Substitutions in a minibinder directed at a Microbacterium YciI family protein

The starting design was a helical minibinder of 70 residues, which set its second and third helices and the loop between them against a YciI family protein from Microbacterium. All structures and effects on binding described here came from computation, not measurement.

Target sequence: MRVALQYKPGTVPAERAAENVERLWAWLDQLRDRPEHVMTIALGDHRRIGRATVDSTPPGDFGFTVVDVDDIEGAVALTQGWPEFEWGGAVDVRPEVTP

Starting design: SKREEVEEAFRRFQEAFYEIKRNGVTPERLKLFDQRLTELYRARQEAGMHNNPGDVLPYVRELRELRKAQ

In the binder's second helix, Asp34, Leu37, Thr38, Tyr41 and Arg42 covered a patch formed by target Ala14, Ala17 and Ala18. The connecting loop reached target Pro9, Val21, Leu24, Pro59 and Phe62, and the third helix lay across target Val21, Trp25 and Ala42. This was the initial working design, meaning the best so far, from which each new design was made and against which it was judged.

1. R3K/V56I altered binder Arg3, which had no stable contact with the target, and Val56, which rested on target Val21. Affinity was expected to stay about the same. Lys3 remained outside the interface and Ile56 still met Val21, so the added methyl group apparently offered little.

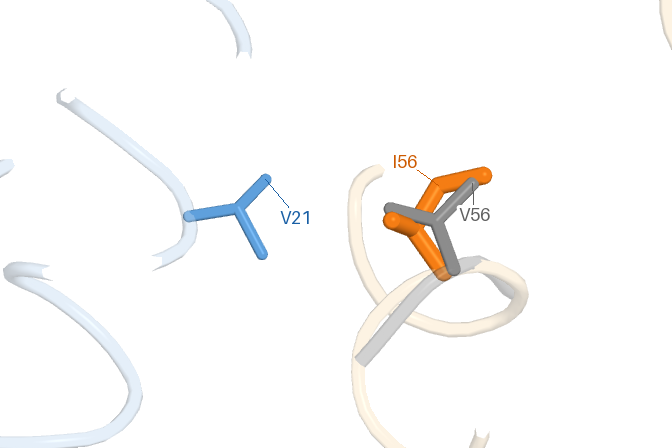
V56I beside target Val21, with the old side chain in gray, the new one in orange and the target in blue. Throughout, dashed lines are the polar contacts of just the one model drawn; a bond that most other predictions lack is treated as absent in the text.

2. In V56Y/R61W, aromatic rings replaced binder Val56, on target Val21, and Arg61, which lay against target Trp25 near the like charge of target Arg32. No appreciable change in affinity was expected, and neither was kept. Both rings retained the original packing partners. Elsewhere, binder Arg44 gained a salt bridge to target Asp45 and binder Asn52 a hydrogen bond to the backbone of target Leu43, while binder Leu37 left target Ala17.

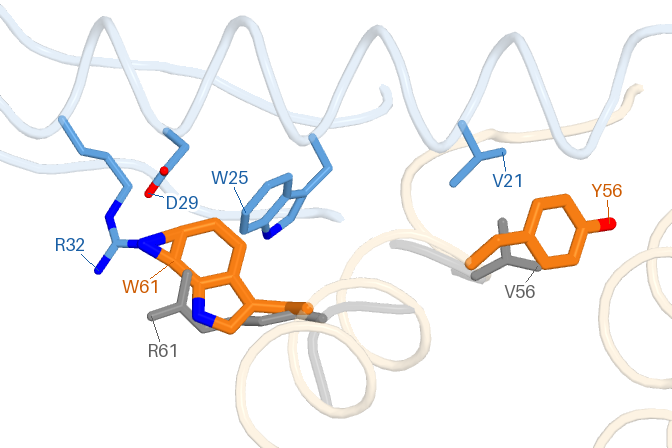
R61W and V56Y with target Val21, Trp25, Asp29 and Arg32.

3. L37A/Y41A/Q45A shortened three side chains in the second helix. Leu37 had covered target Ala17 and Ala18, Tyr41 had covered target Ala14 and Ala17, and Gln45 had grazed Ala14. The combination was expected to reduce affinity and was dropped. The binder could no longer be placed reliably, perhaps because alanines could not fill the space above the target's own small side chains.

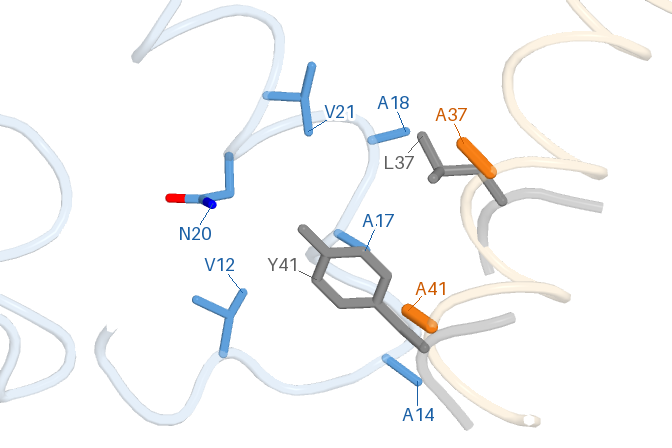
Y41A and L37A with the target surface around Ala14, Ala17 and Ala18.

4. P53A removed a binder loop proline that touched target Leu24 and Phe62. Expected affinity was essentially unchanged, and the proline stayed. Ala53 reached only Phe62, suggesting that neither the Leu24 contact nor the ring's rigidity mattered much here.

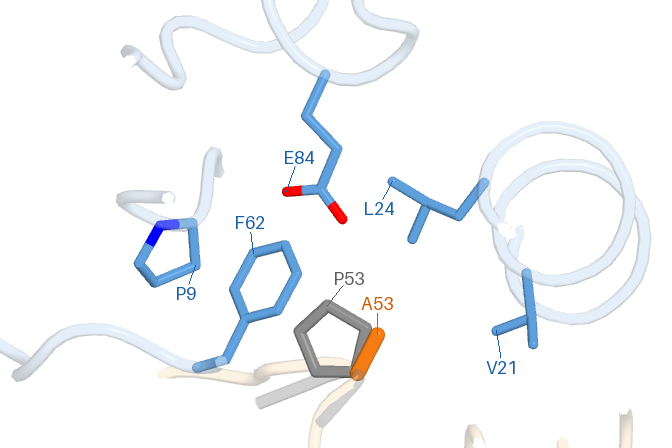
P53A with nearby target residues, including Leu24 and Phe62.

5. R42E reversed the charge of binder Arg42, which leaned on target Ala14 and formed a salt bridge with target Glu15. The design was expected to bind about as well as the working design and did not replace it. Glu42 kept the Ala14 contact without the bridge. Exposed ion pairs often contribute little because water competes for both partners, as may have happened here.

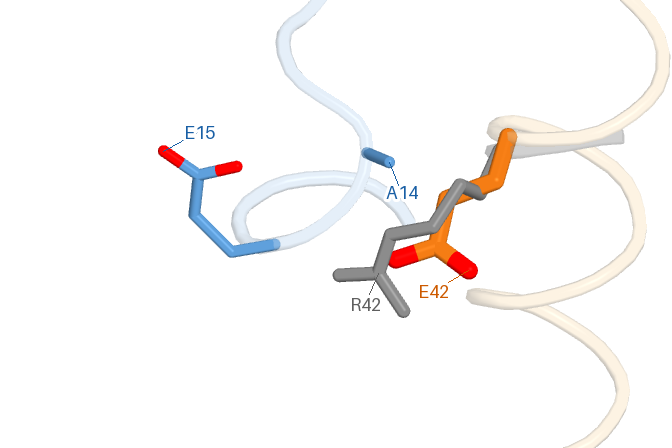
R42E beside target Ala14 and Glu15.

6. T38A trimmed binder Thr38, which sat against target Ala14. This left expected affinity at about the same level, and the working design was retained. Ala38 only brushed target Ala14 and Ala17, so the threonine's closer packing seemed dispensable.

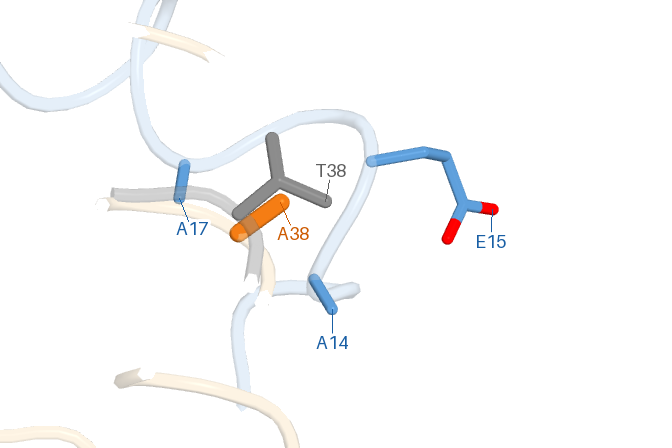
T38A with target Ala14, Glu15 and Ala17.

7. Y41L/Q45Y/H50E changed binder Tyr41, on target Ala14 and Ala17, and binder Gln45, at the edge of Ala14. It also replaced binder His50, which contacted target Pro9 and Pro59 and hydrogen-bonded to the Pro9 backbone. A large reduction in affinity was expected, and the design was discarded. No dependable binding mode emerged. A carboxylate probably suited the two prolines poorly, although the three effects could not be separated.

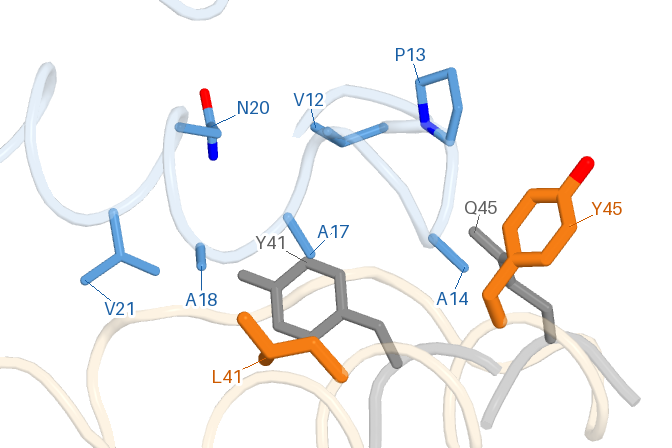
Y41L and Q45Y with the target surface around Pro13, Ala14 and Ala17.

8. Y41L/R42G/R64K replaced binder Tyr41 on the alanine patch, Arg42 beside target Ala14 and Glu15, and Arg64 on target Trp25. These substitutions were expected to reduce affinity and were not carried forward. The binder's position became uncertain. Glycine may have destabilized the second helix, but lost packing at either of the other positions could also have contributed.

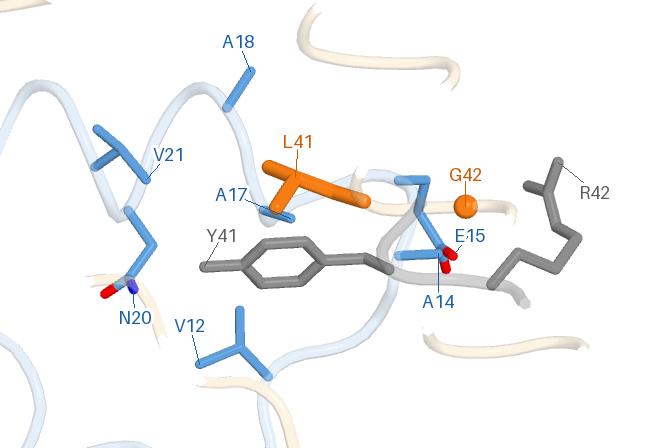
Y41L and R42G with target residues including Ala14, Glu15 and Ala17.

9. P58E replaced binder Pro58, which contacted target Ala42 from the beginning of the third helix. It was expected to enhance affinity, and this became the working design. Glu58 scarcely reached Ala42, but binder Leu57 now packed there, while binder Val56 lost target Val21. These contacts did not clearly explain the gain. Glutamate suits the first turn of a helix and may have let this one settle differently.

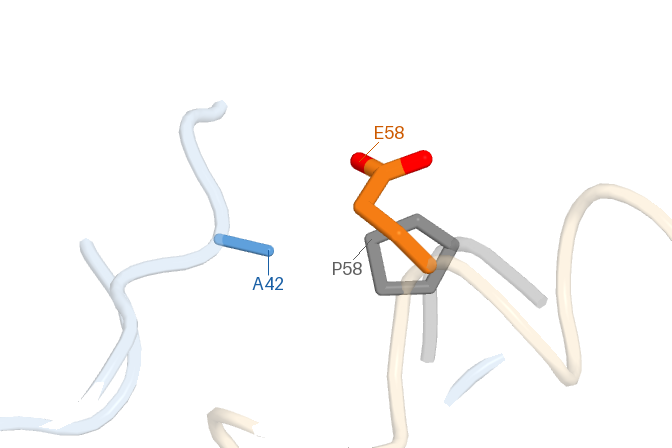
P58E beside target Ala42.

10. H50K/N51W/R61V altered binder His50, which touched target Pro9 and Pro59 and now hydrogen-bonded to the backbone of target Gly10. Binder Asn51 had skimmed Pro9 and Gly10, and Arg61 had lain on target Trp25. Affinity was expected to fall sharply, so the set was rejected. No reliable complex was obtained. Losing the histidine ring, crowding the target loop with tryptophan and uncovering Trp25 were all plausible causes.

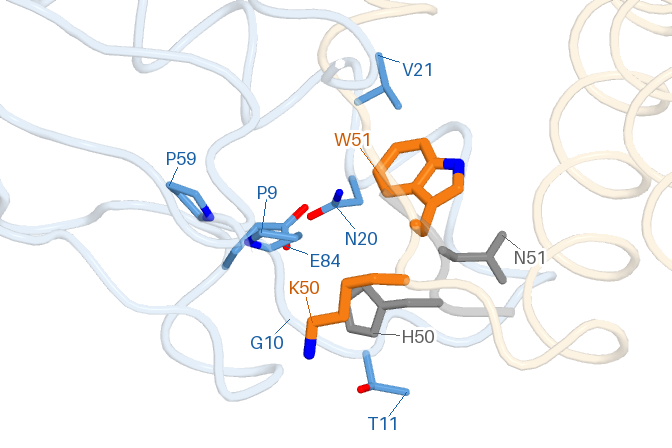
N51W and H50K with target residues including Pro9, Gly10, Thr11 and Pro59.

11. D34S/D55P/R61Y changed binder Asp34, on target Ala18, Asp55, in marginal contact with target Leu43 and Gly44, and Arg61, on target Trp25. Together they were expected to enhance affinity, and all three entered the working design. Ser34 only grazed Ala18, Pro55 packed against target Asp45, and Tyr61 stayed on Trp25. Binder Asn52 gained a hydrogen bond to the backbone of target Gly60, and binder Leu57 lost target Ala42. Removing a negative charge near Asp45, stiffening the loop or pairing aromatic rings could each have helped.

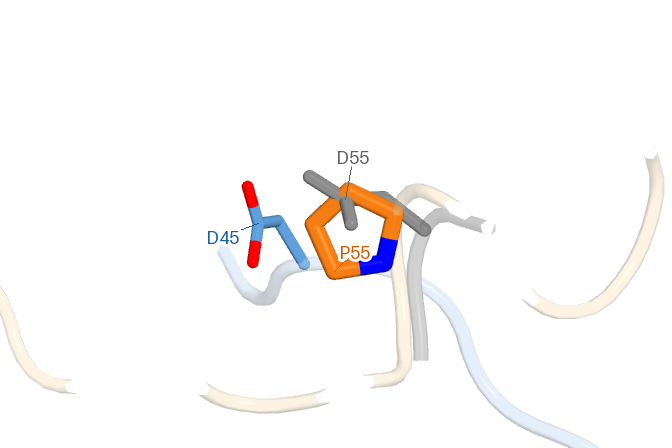
D55P beside target Asp45.

12. T38A was made again, now in a design where binder Thr38 both touched target Ala14 and hydrogen-bonded to its backbone. This time enhanced affinity was expected, and the substitution was adopted. Ala38 packed against Ala14 without the hydrogen bond, and binder Arg42 lost its salt bridge to target Glu15. The contacts did not account for the improvement, though the intervening substitutions may have reseated the helix so that a smaller residue fitted better.

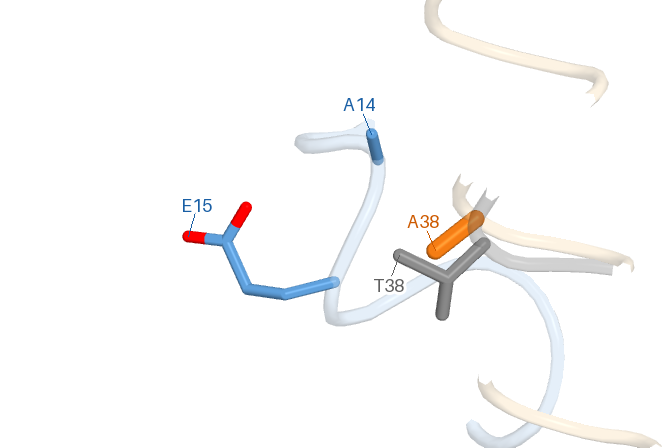
T38A with target Ala14 and Glu15.

13. N51Q/N52D altered two neighbors in the binder loop. Asn51 had lightly touched target Pro9, Gly10 and Val12, while Asn52 had contacted Pro9 and bonded to the backbone of target Gly60. The pair was expected to enhance affinity and was carried forward. Gln51 packed against target Thr11 and Val12 and hydrogen-bonded to the Val12 backbone, and binder His50 gained target Pro58. Asp52 met target Pro59 but lay near the like charge of target Asp45, which lost its salt bridge to binder Arg44. Glutamine's longer reach may have outweighed that cost, but neither substitution was tested alone.

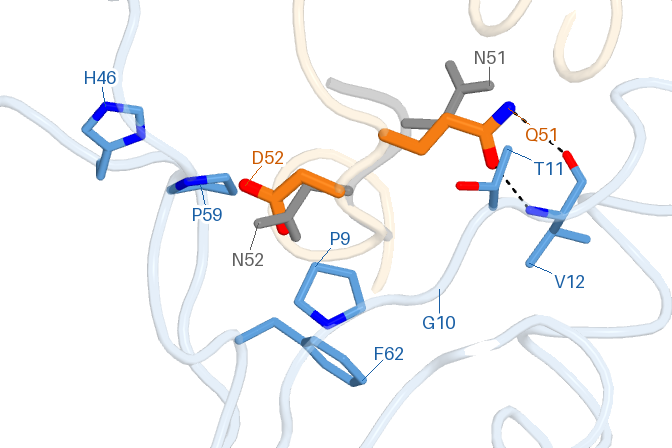
N51Q and N52D with target residues including Thr11, Val12 and Pro59.

14. L37V shortened binder Leu37, over target Ala17 and Ala18. Little difference in affinity was expected, and leucine was retained. Val37 reached both alanines, suggesting that a smaller nonpolar residue sufficed. Binder Arg44 regained its bridge to target Asp45, while binder His50 and Asp52 lost target Pro58 and Pro59, respectively.

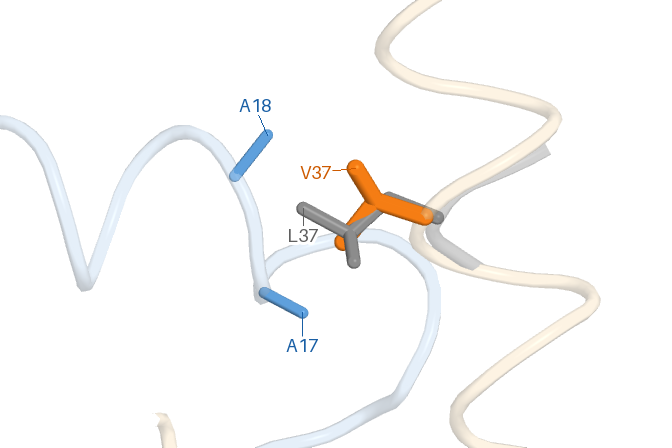
L37V with target Ala17 and Ala18.

15. R67K exchanged binder Arg67, the salt-bridge partner of target Glu22, for lysine. The effect on affinity was expected to be neutral, so the working design stood. Lys67 formed the same bridge, and either positive side chain appeared adequate.

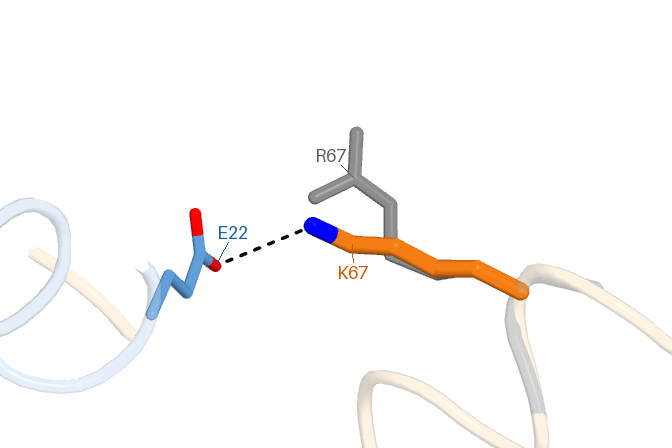
R67K beside target Glu22.

16. Y41R/Y61I replaced two binder tyrosines, Tyr41 on target Ala14 and Ala17, and Tyr61 on target Trp25. This was expected to reduce affinity greatly, and both tyrosines were kept. The design had no well-defined position on the target. A charge over the nonpolar alanines or the loss of a flat partner for Trp25 could have been responsible.

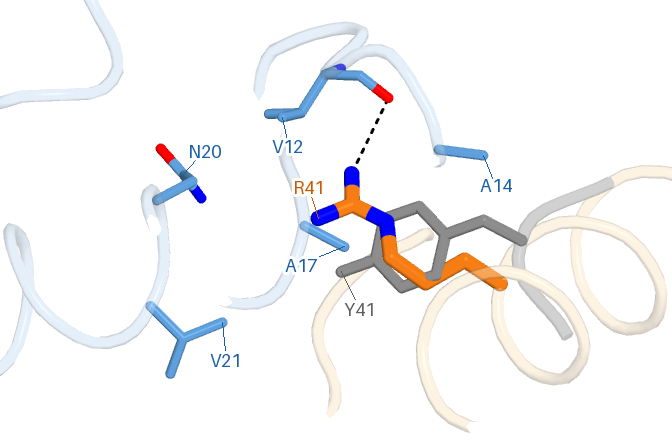
Y41R with the target surface around Ala14, Ala17 and Val21.

17. H50Q/Q51N/P55D replaced binder His50, on target Pro58 and Pro59, and restored two original loop residues. Gln51 had engaged target Thr11 and Val12, and Pro55 had rested on target Asp45. Much lower affinity was expected, and the design was set aside. Gln50 touched target Pro9 and Pro59, and binder Asp52 shifted from Pro59 to Pro9. Asn51 lacked the bond to Val12, and Asp55 brought a like charge close to Asp45. Both changes probably hurt, although loss of the histidine may also have counted.

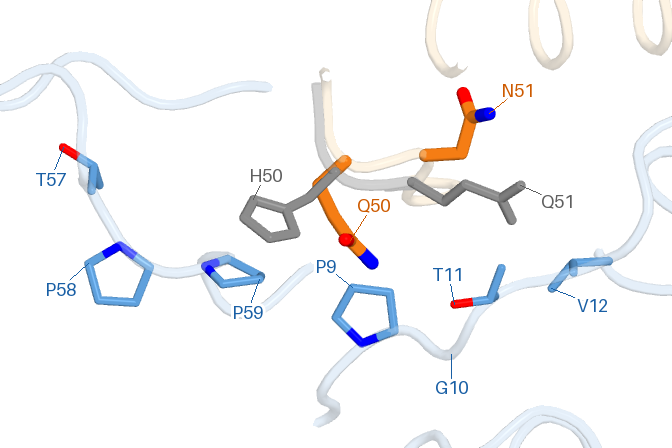
H50Q and Q51N with target residues including Pro9, Val12, Pro58 and Pro59.

18. Y41V removed the ring of binder Tyr41 from target Ala14 and Ala17. Affinity was expected to be roughly unaltered, and the substitution was not adopted. Val41 touched only Ala14, and binder Asp52 lost target Pro59. The ring thus seemed inessential here, so the earlier losses in designs altering Tyr41 could not simply be attributed to its removal.

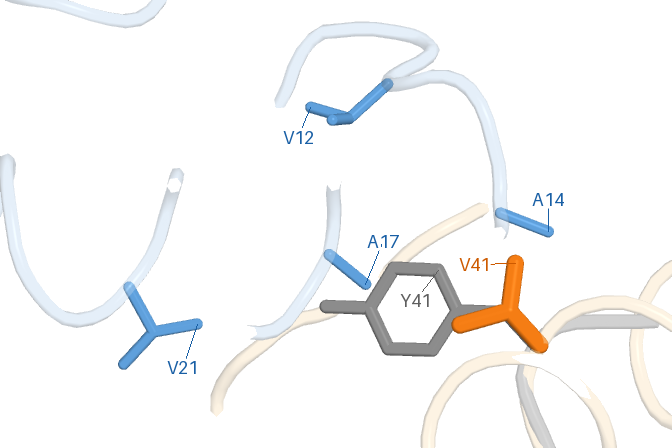
Y41V with target Val12, Ala14, Ala17 and Val21.

The best design overall was design 13, which carried D34S/T38A/N51Q/N52D/D55P/P58E/R61Y. Its interface was modelled with confidence, and its affinity was expected to be far higher than that of the starting design.

Final design: SKREEVEEAFRRFQEAFYEIKRNGVTPERLKLFSQRLAELYRARQEAGMHQDPGPVLEYVYELRELRKAQ

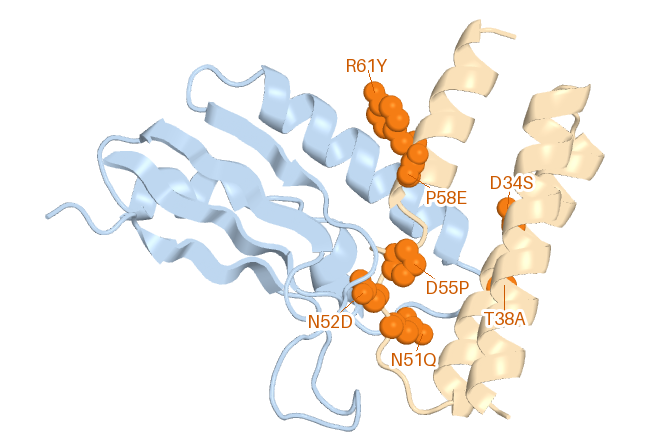
The whole final complex, with the target in pale blue, the binder in pale orange and side chains that differ from the start as orange spheres.

Against target Ala14, Ala17 and Ala18, the predictions favored nonpolar packing from the binder's second helix: leucine or valine at 37, tyrosine or valine at 41, and alanine at 38, which helped only after other substitutions. The salt bridge from binder Arg42 was dispensable.

In the binder loop, they favored His50 against target Pro58 and Pro59, Gln51 reaching the backbone of target Val12 with binder Asp52 alongside, and proline over aspartate at 55, beside target Asp45. In the third helix, the preferred arrangement gathered binder Leu57, Val60, Tyr61 and Arg64 around target Trp25, with glutamate at 58. Positive residues at binder positions 64 and 67 paired with target Asp29 and Glu22, respectively.

The predictions argued against replacing binder His50, stripping several side chains from the second helix, and introducing glycine at 42, arginine at 41, or valine or isoleucine at 61. Each of these cautions rested on designs with several substitutions, so none was established for a single residue.